# Shaping a nanobody against a phage head closure protein

We begin with a 126-residue nanobody that rests all three of its CDR loops on a phage head closure protein from Sphingomonas.

Here is the target: MKRGKGLSSRLNNEIEIVRKVETDTGTGGSTESWQVLAKVPAEVICLSGREVLTEKVLQGIRVYRITIRHRTDVSEECQVRYGDEDLNIRAALDPKGQREETVILADTDGALPTR

And here is the starting design: QVQLVESGGGSVQAGGSLRLSCAASGNIQGLFAVGWFRQAPGKEREGVAALVPFAGSTYYADSVKGRFTVSLDNAKNTVYLQMNSLKPEDTALYYCAAVRFPKSSDRLRASDYDYWGQGTQVTVSA

In silico complex, binder last:
Amino acid sequence: MKRGKGLSSRLNNEIEIVRKVETDTGTGGSTESWQVLAKVPAEVICLSGREVLTEKVLQGIRVYRITIRHRTDVSEECQVRYGDEDLNIRAALDPKGQREETVILADTDGALPTR
Amino acid sequence: QVQLVESGGGSVQAGGSLRLSCAASGNIQGLFAVGWFRQAPGKEREGVAALVPFAGSTYYADSVKGRFTVSLDNAKNTVYLQMNSLKPEDTALYYCAAVRFPKSSDRLRASDYDYWGQGTQVTVSA
């Protein structure tokens, strides 16, 4: 619920968005790896102390709201790297439907190491 | 547990307006979504509007776009549904519902919502 500031002035941090990629081994199996989809400016806000976070925060799970310029290729199958943290994406939304920004709810709960 | 209490229902003539309120026992900012649903006699419950607090986003069924507005008043911890240009087809029992975390990408899917109010009746006469 921010007003008055343009998007570029709020994007003071940087994240990496990563996607799991499976590579066919040629024997009917596959291997999994993580590829960087994008490295982008972001607004990153920790949501600790909110009710949606109560049980997760008590378990040491950090939850974030992350805002980036609009993208269509970010989904719950992706993860975010923010500093030394790997984050699961719980939702990625275009809040106004105007293709200006993507707002991501992400947390450390169950995130896989990507490095 | 989240307790939800709706109010503001009533009778109105077509073209009129009503504002429904949904008061919550816990901080609404801690919920992933708060939605409005309605059920007319003999019909299945359908999604009307939803608000996602963390993103400040809102969602509407096509049948109500441009006529209904969902909003949040943080100071009163209350979600509103402003209903303008009401039609007889809007007659239904209206429910407020909430969920703590997303279960699907459809914000108007009733089965995704865990907490429900008892409903408030809206009747629109021709």
């Amino acid at each position: 619920m921010k007003r008055g500031k343009g998007l570029s002035s709020r994007l003071n941090n940087e994240i990496e968005i990563v996607r799991k990629v499976e590579t066919d081994t040629g024997t009917g199996g596959s291997t999994e790896s993580w590829q960087v989809l994008a490295k982008v400016p972001a607004e990153v806000i920790c949501l600790s102390g909110r009710e949606v976070l109560t049980e997760k925060v008590l378990q040491g799970i950090r939850v974030y709201r992350i805002t980036i310029r609009h993208r269509t290729d970010v989904s719950e199958e992706c993860q975010v790297r923010y500093g030394d943290e790997d984050l699961n994406i719980r939702a990625a939304l275009d809040p106004k439907g105007q293709r200006e920004e993507t707002v991501i709810l992400a947390d450390t709960d169950g995130a896989l190491p990507t490095r | 547990q989240v307790q939800l209490v709706e109010s503001g229902g009533g009778s109105v003539q077509a073209g009129g307006s009503l504002r429904l309120s949904c008061a919550a026992s816990g901080n609404i900012q801690g919920l992933f979504a708060v939605g409005w649903f309605r059920q007319a006699p003999g019909k299945e419950r359908e999604g009307v509007a939803a608000l996602v607090p963390f993103a400040g986003s809102t969602y509407y069924a096509d049948s109500v776009k441009g006529r209904f507005t969902v909003s949040l008043d943080n100071a009163k911890n209350t979600v509103y549904l402003q209903m303008n240009s009401l039609k007889p087809e809007d007659t239904a029992l209206y429910y407020c519902a909430a969920v703590r975390f997303p279960k699907s990408s459809d914000r108007l899917r009733a089965s995704d919502y865990d907490y429900w109010g008892q409903g408030t009746q809206v009747t629109v006469s021709a």

The structures and binding effects come from model predictions, so experiments might tell a different story. Numbering is sequential along each chain, with no antibody scheme applied.

At the centre, the binder's F54, in CDR2, lies against target residues R65, L93, V103, I104 and L105, a mostly hydrophobic strand surface. In CDR1, F32 covers target A91 and L105, while G30 forms a backbone hydrogen bond with target V52. From CDR3, F101 meets target K56 and P102 meets target R90. Each trial alters the best design so far, which we call the parent.

## Trial 1: G26T, G30F and F54L

Of the residues replaced, G26 has no steady contact, G30 bonds to target V52, and F54 covers the hydrophobic patch. We examine predicted binding for this variant, and the result is a large loss relative to the parent. It cannot be placed reliably on the target, and we cannot say which change is responsible.

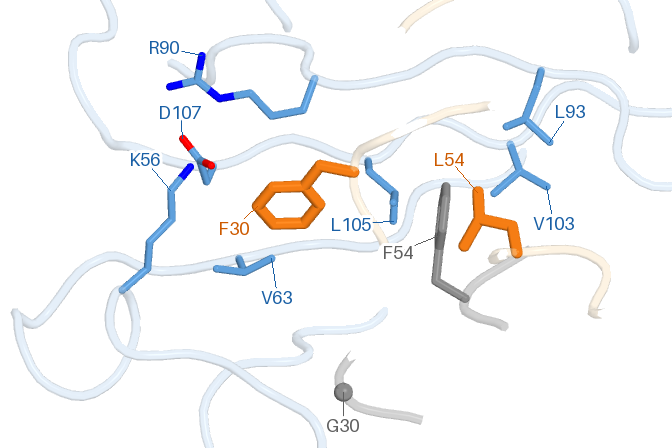
F54L and G30F near target L93, V103 and L105, with old side chains gray, new ones orange and target residues blue. These views use one predicted model apiece and draw its polar contacts as dashes; some don't hold up in repeat predictions, and the text doesn't count them.

## Trial 2: P102S

Now just one change, to the proline resting on target R90. It seems that P102S, placed in the parent, is strongly unfavorable to predicted binding. No dependable pose emerges. Proline restricts the backbone, so serine may loosen CDR3 as well as remove a nonpolar surface.

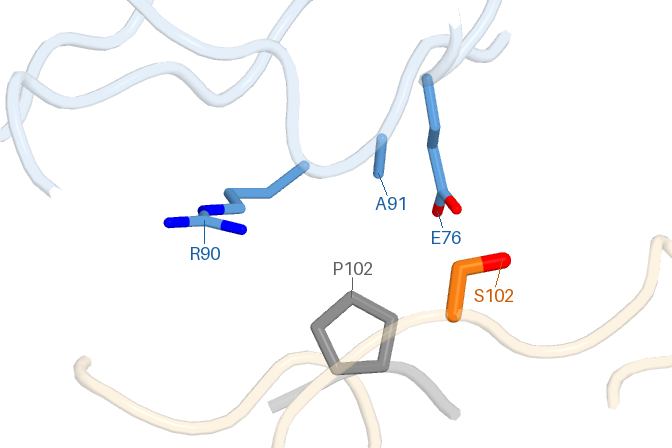
P102S beside target E76, R90 and A91.

## Trial 3: N27A, F101L and R107Y

Here N27 grazes target E51, F101 leans on target K56, and R107 in CDR3 brushes target A91 and L93. With these changes in place, the binder is predicted to outperform the parent, so we carry all three forward.

Y107 and the binder's A55 now settle against target L93. A27 has no steady partner, L101 only skims target K56, and P102 eases away from target R90. Tyrosine plausibly suits a leucine neighbour better than charged arginine does, though its contribution is not isolated.

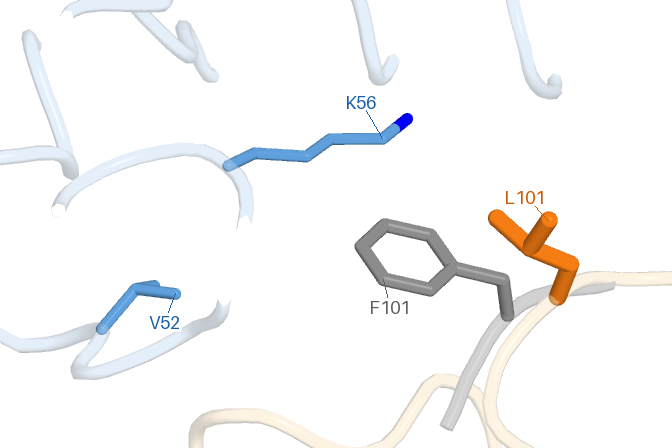
F101L with target V52 and K56.

## Trial 4: F54I

In this parent, F54 spans the hydrophobic patch, including target A91. F54I appears to impair modelled binding severely. The variant has no trustworthy pose. Isoleucine is hydrophobic too, so shape probably matters: a short, branched chain cannot cover what a flat ring covers.

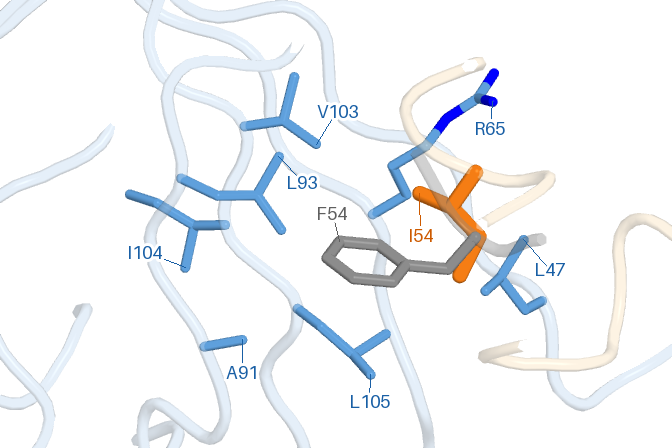
F54I among target R65, A91, L93, V103 and L105.

## Trial 5: F54W, L101Y and Y107F

Next we enlarge the ring on that patch, replace L101 at the edge of target K56, and take the hydroxyl off Y107, which lies on target L93. For this variant, the computed result is a large loss in binding relative to the parent. We have no reliable contacts to inspect. Tryptophan may be too bulky, but either companion could contribute.

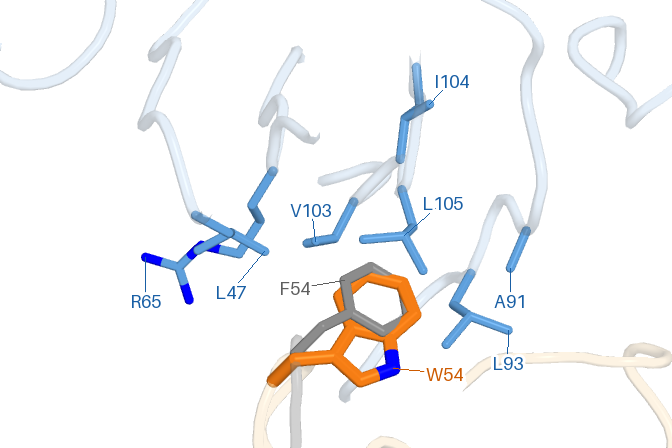
F54W facing target A91, L93, V103 and L105.

## Trial 6: P102S

We return to P102, which now only brushes target R90 and A91. In this parent, P102S seems highly unfavorable to predicted binding, and no clear pose results. That so light a contact matters so much suggests that proline's job is to shape the loop.

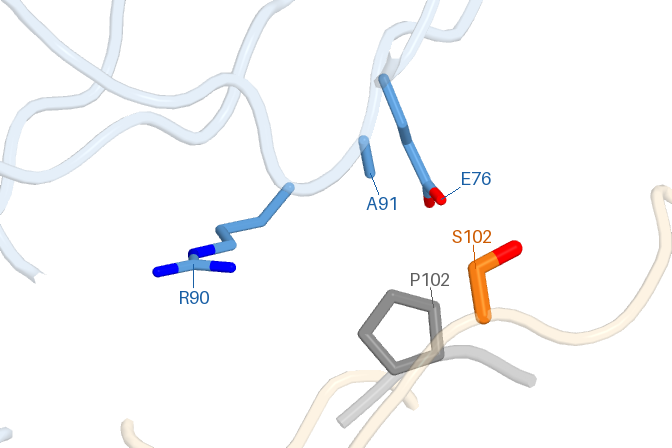
P102S near target E76, R90 and A91.

## Trial 7: S57A

S57, in CDR2, rests against target P95. With S57A in place, the binder is expected to outperform the parent, and we keep the change. Alanine holds the same contact. The likely benefit is that a methyl group suits proline's nonpolar ring without the cost of shielding a hydroxyl from water.

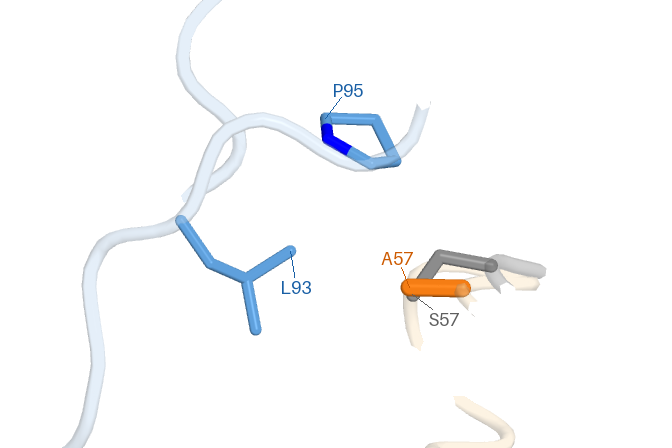
S57A alongside target L93 and P95.

## Trial 8: A27N, L31M and P102S

Neither A27 nor L31 in CDR1 has a steady partner, and P102 lightly touches target R90 and A91. Together, these changes appear to impair predicted binding greatly. N27 grazes target E51 and V52, M31 finds no lasting contact, and S102 skims target E76 and R90. Given its behaviour alone, P102S is the natural suspect.

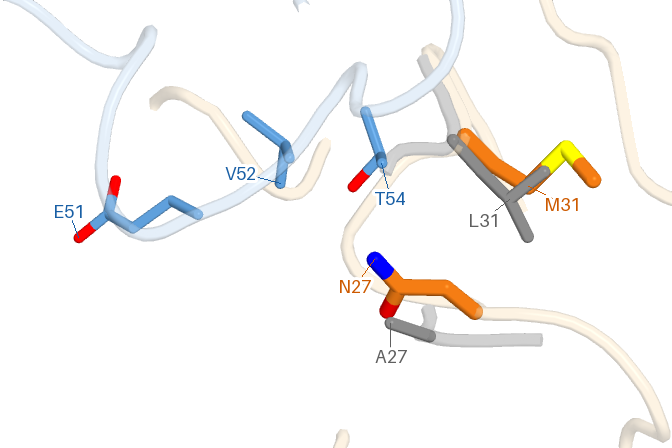
A27N and L31M with target E51, V52 and T54.

## Trial 9: Q29L, G30F and A57S

Q29 and G30 both brush target V52, and A57 sits on target P95. When we examine this variant's modelled binding, we find a loss relative to the parent.

The pose shifts. F30 lies on target R50 and V52, and L31 gains contacts, but L29 has no steady partner, S57 barely reaches target P95, and F32 leaves target A91 and L105. Perhaps making room for a ring at position 30 disturbs the existing fit. Undoing S57A probably costs something too.

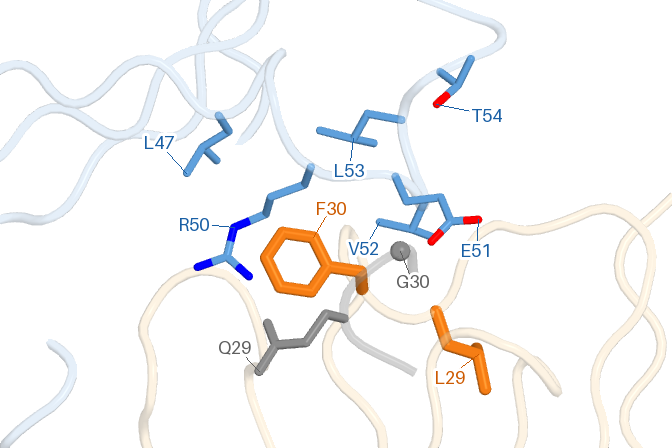
G30F and Q29L beside target R50, E51 and V52.

## Trial 10: F32I, F54M and R100I

F32 covers target A91 and L105, F54 occupies the central patch, and R100 in CDR3 just reaches target E55. Placed in the parent, these changes seem very unfavorable to predicted binding. No pose is convincing. Losing both aromatic rings is a plausible cause, though we cannot separate that from losing the charge.

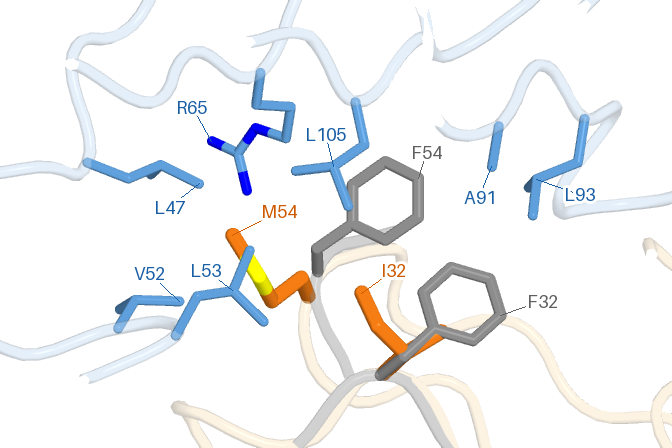
F54M and F32I, laid onto the parent's pose, near target A91, L93 and L105.

## Trial 11: G30T, T58H and Y107L

G30 skims target V52, L53 and T54, T58 in CDR2 has no steady contact, and Y107 lies on target L93. With these changes, the binder is predicted to underperform the parent by a wide margin.

T30 meets target R50, H58 grazes target P95, and L107 scarcely reaches target L93. Other contacts form, but F54 loses target A91 and A55 loses target L93. The loosening of CDR2 may outweigh the additions.

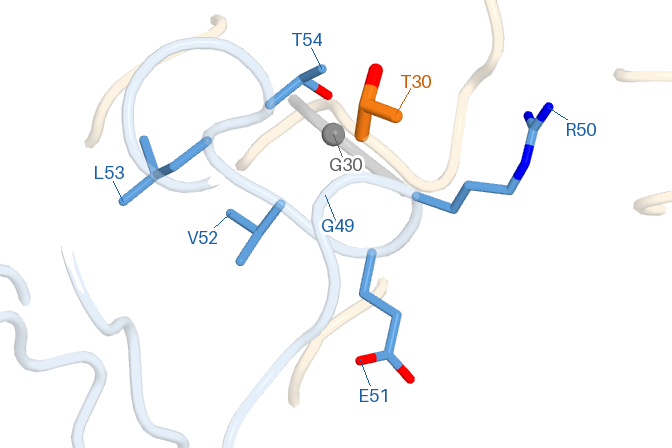
G30T near target G49, R50, E51 and V52.

## Trial 12: A27N, L31M and V99R

None of these residues, A27 and L31 in CDR1 or V99 in CDR3, steadily touches the target. The combination appears to improve predicted binding greatly, and it becomes the parent.

N27 now hydrogen-bonds to the backbone of target R50 and V52, and M31 lies against target L53. Nearby, Q29 meets target E51 and G30 pairs backbone to backbone with target R50, while R100 forms a salt bridge with target E55. In exchange, F54 gives up its packing against target R65, as Y107 does against target L93.

Notice that R99 has no steady contact itself. Yet the same CDR1 changes made none of these bonds alongside P102S, so R99 may act indirectly, or CDR1 may need the proline in place.

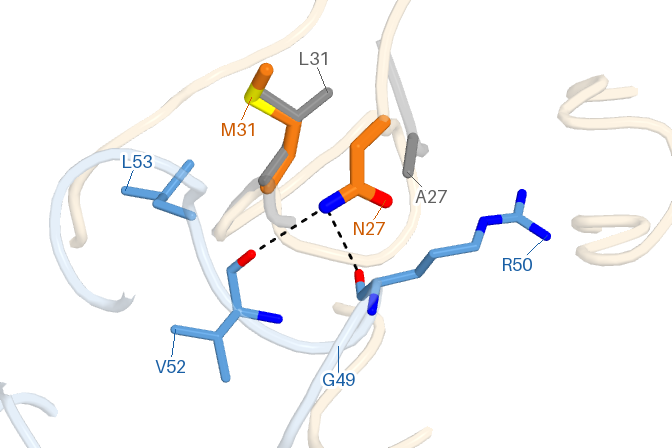
A27N and L31M with target G49, R50, V52 and L53.

## Trial 13: Q29L, G30F and P102S

Q29 now rests on target E51, G30 bonds to target R50, and P102 sits against target R90 and A91. The predicted result for this variant is a large loss in binding relative to the parent.

The binder shifts, with F30 against target L47 and E51, L29 disengaged, and S102 grazing target E76. The hydrogen bonds from positions 27 and 30 to target R50 disappear, as does the salt bridge. P102S could suffice, and bulk at position 30 may add to the damage.

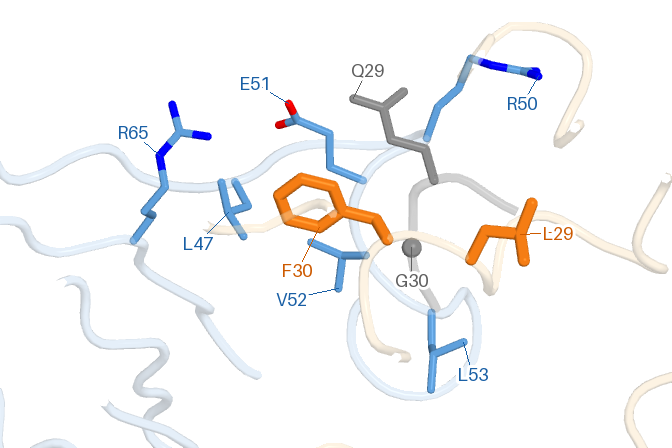
G30F and Q29L near target L47, R50 and E51.

## Trial 14: G30I, F54Y and R100V

These changes involve G30's bond to target R50, F54's hydrophobic seat, and R100's salt bridge to target E55. In the parent, they seem strongly unfavorable to computed binding. Without a reliable pose, contacts cannot explain why. A crowded loop, a buried hydroxyl and a missing charge are all candidates.

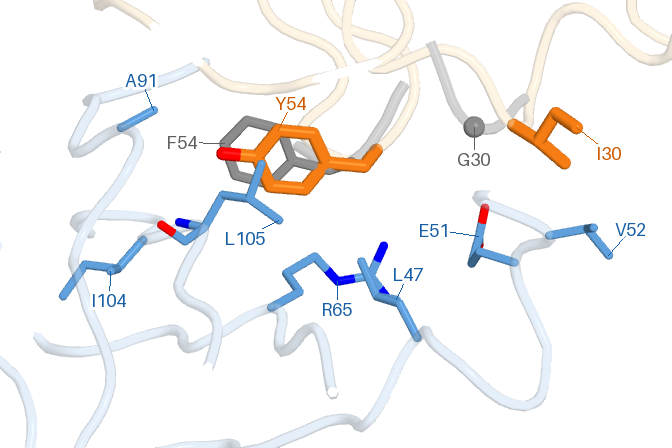
F54Y and G30I among target E51, V52, A91 and L105.

## Trial 15: F32M, R100K and P102I

F32 rests on target A91, R100 pairs with target E55, and P102 meets target R90 and A91. With these changes in place, the binder is predicted to fall far short of the parent. K100 keeps the salt bridge and adds target L53, but M32 only brushes target A91 and L105, and I102 only brushes target R90. That points, tentatively, to positions 32 and 102.

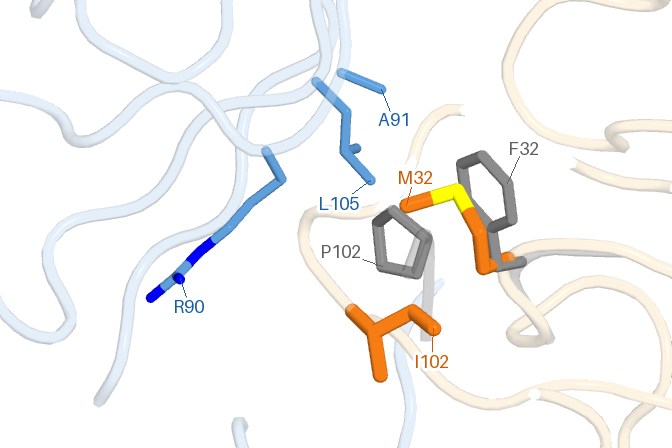
P102I and F32M beside target R90, A91 and L105.

## What this target wants

The best design overall comes from trial 12. It carries L31M, S57A, V99R, F101L and R107Y, with N27 restored. It is predicted to bind far better than the start, and its interface is modelled with confidence.

Here is its sequence: QVQLVESGGGSVQAGGSLRLSCAASGNIQGMFAVGWFRQAPGKEREGVAALVPFAGATYYADSVKGRFTVSLDNAKNTVYLQMNSLKPEDTALYYCAARRLPKSSDYLRASDYDYWGQGTQVTVSA

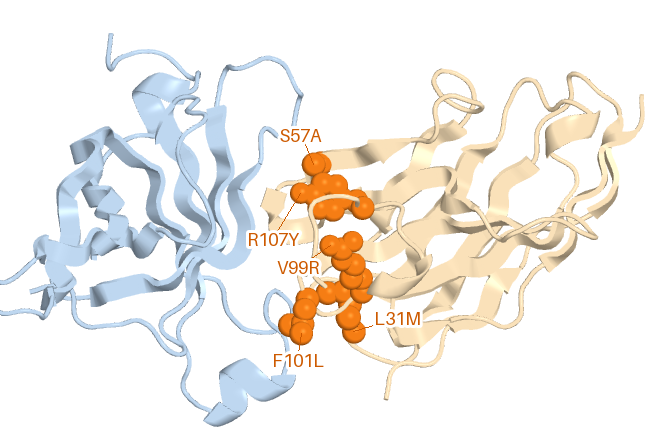
The whole final complex, with the target pale blue, the binder pale orange, and side chains that differ from the start as orange spheres.

The predictions favor phenylalanine at binder position 54, spread across target A91, L93, V103, I104 and L105. They also favor proline at 102 beside target R90, and alanine at 57 against target P95. Single changes support each of these choices.

With less certainty, because the changes came in groups, they favor a CDR1 that follows the target loop from R50 to L53, using asparagine at 27 and glycine at 30 for hydrogen bonds, and methionine at 31 for packing. The same caution applies to phenylalanine at 32 over target A91, and to a positive charge at 100 facing target E55.

They argue against putting bulk at 30, replacing the proline, or treating hydrophobic residues as interchangeable at 54. On this target, a new contact is worth little in the predictions if the central fit is lost to make it.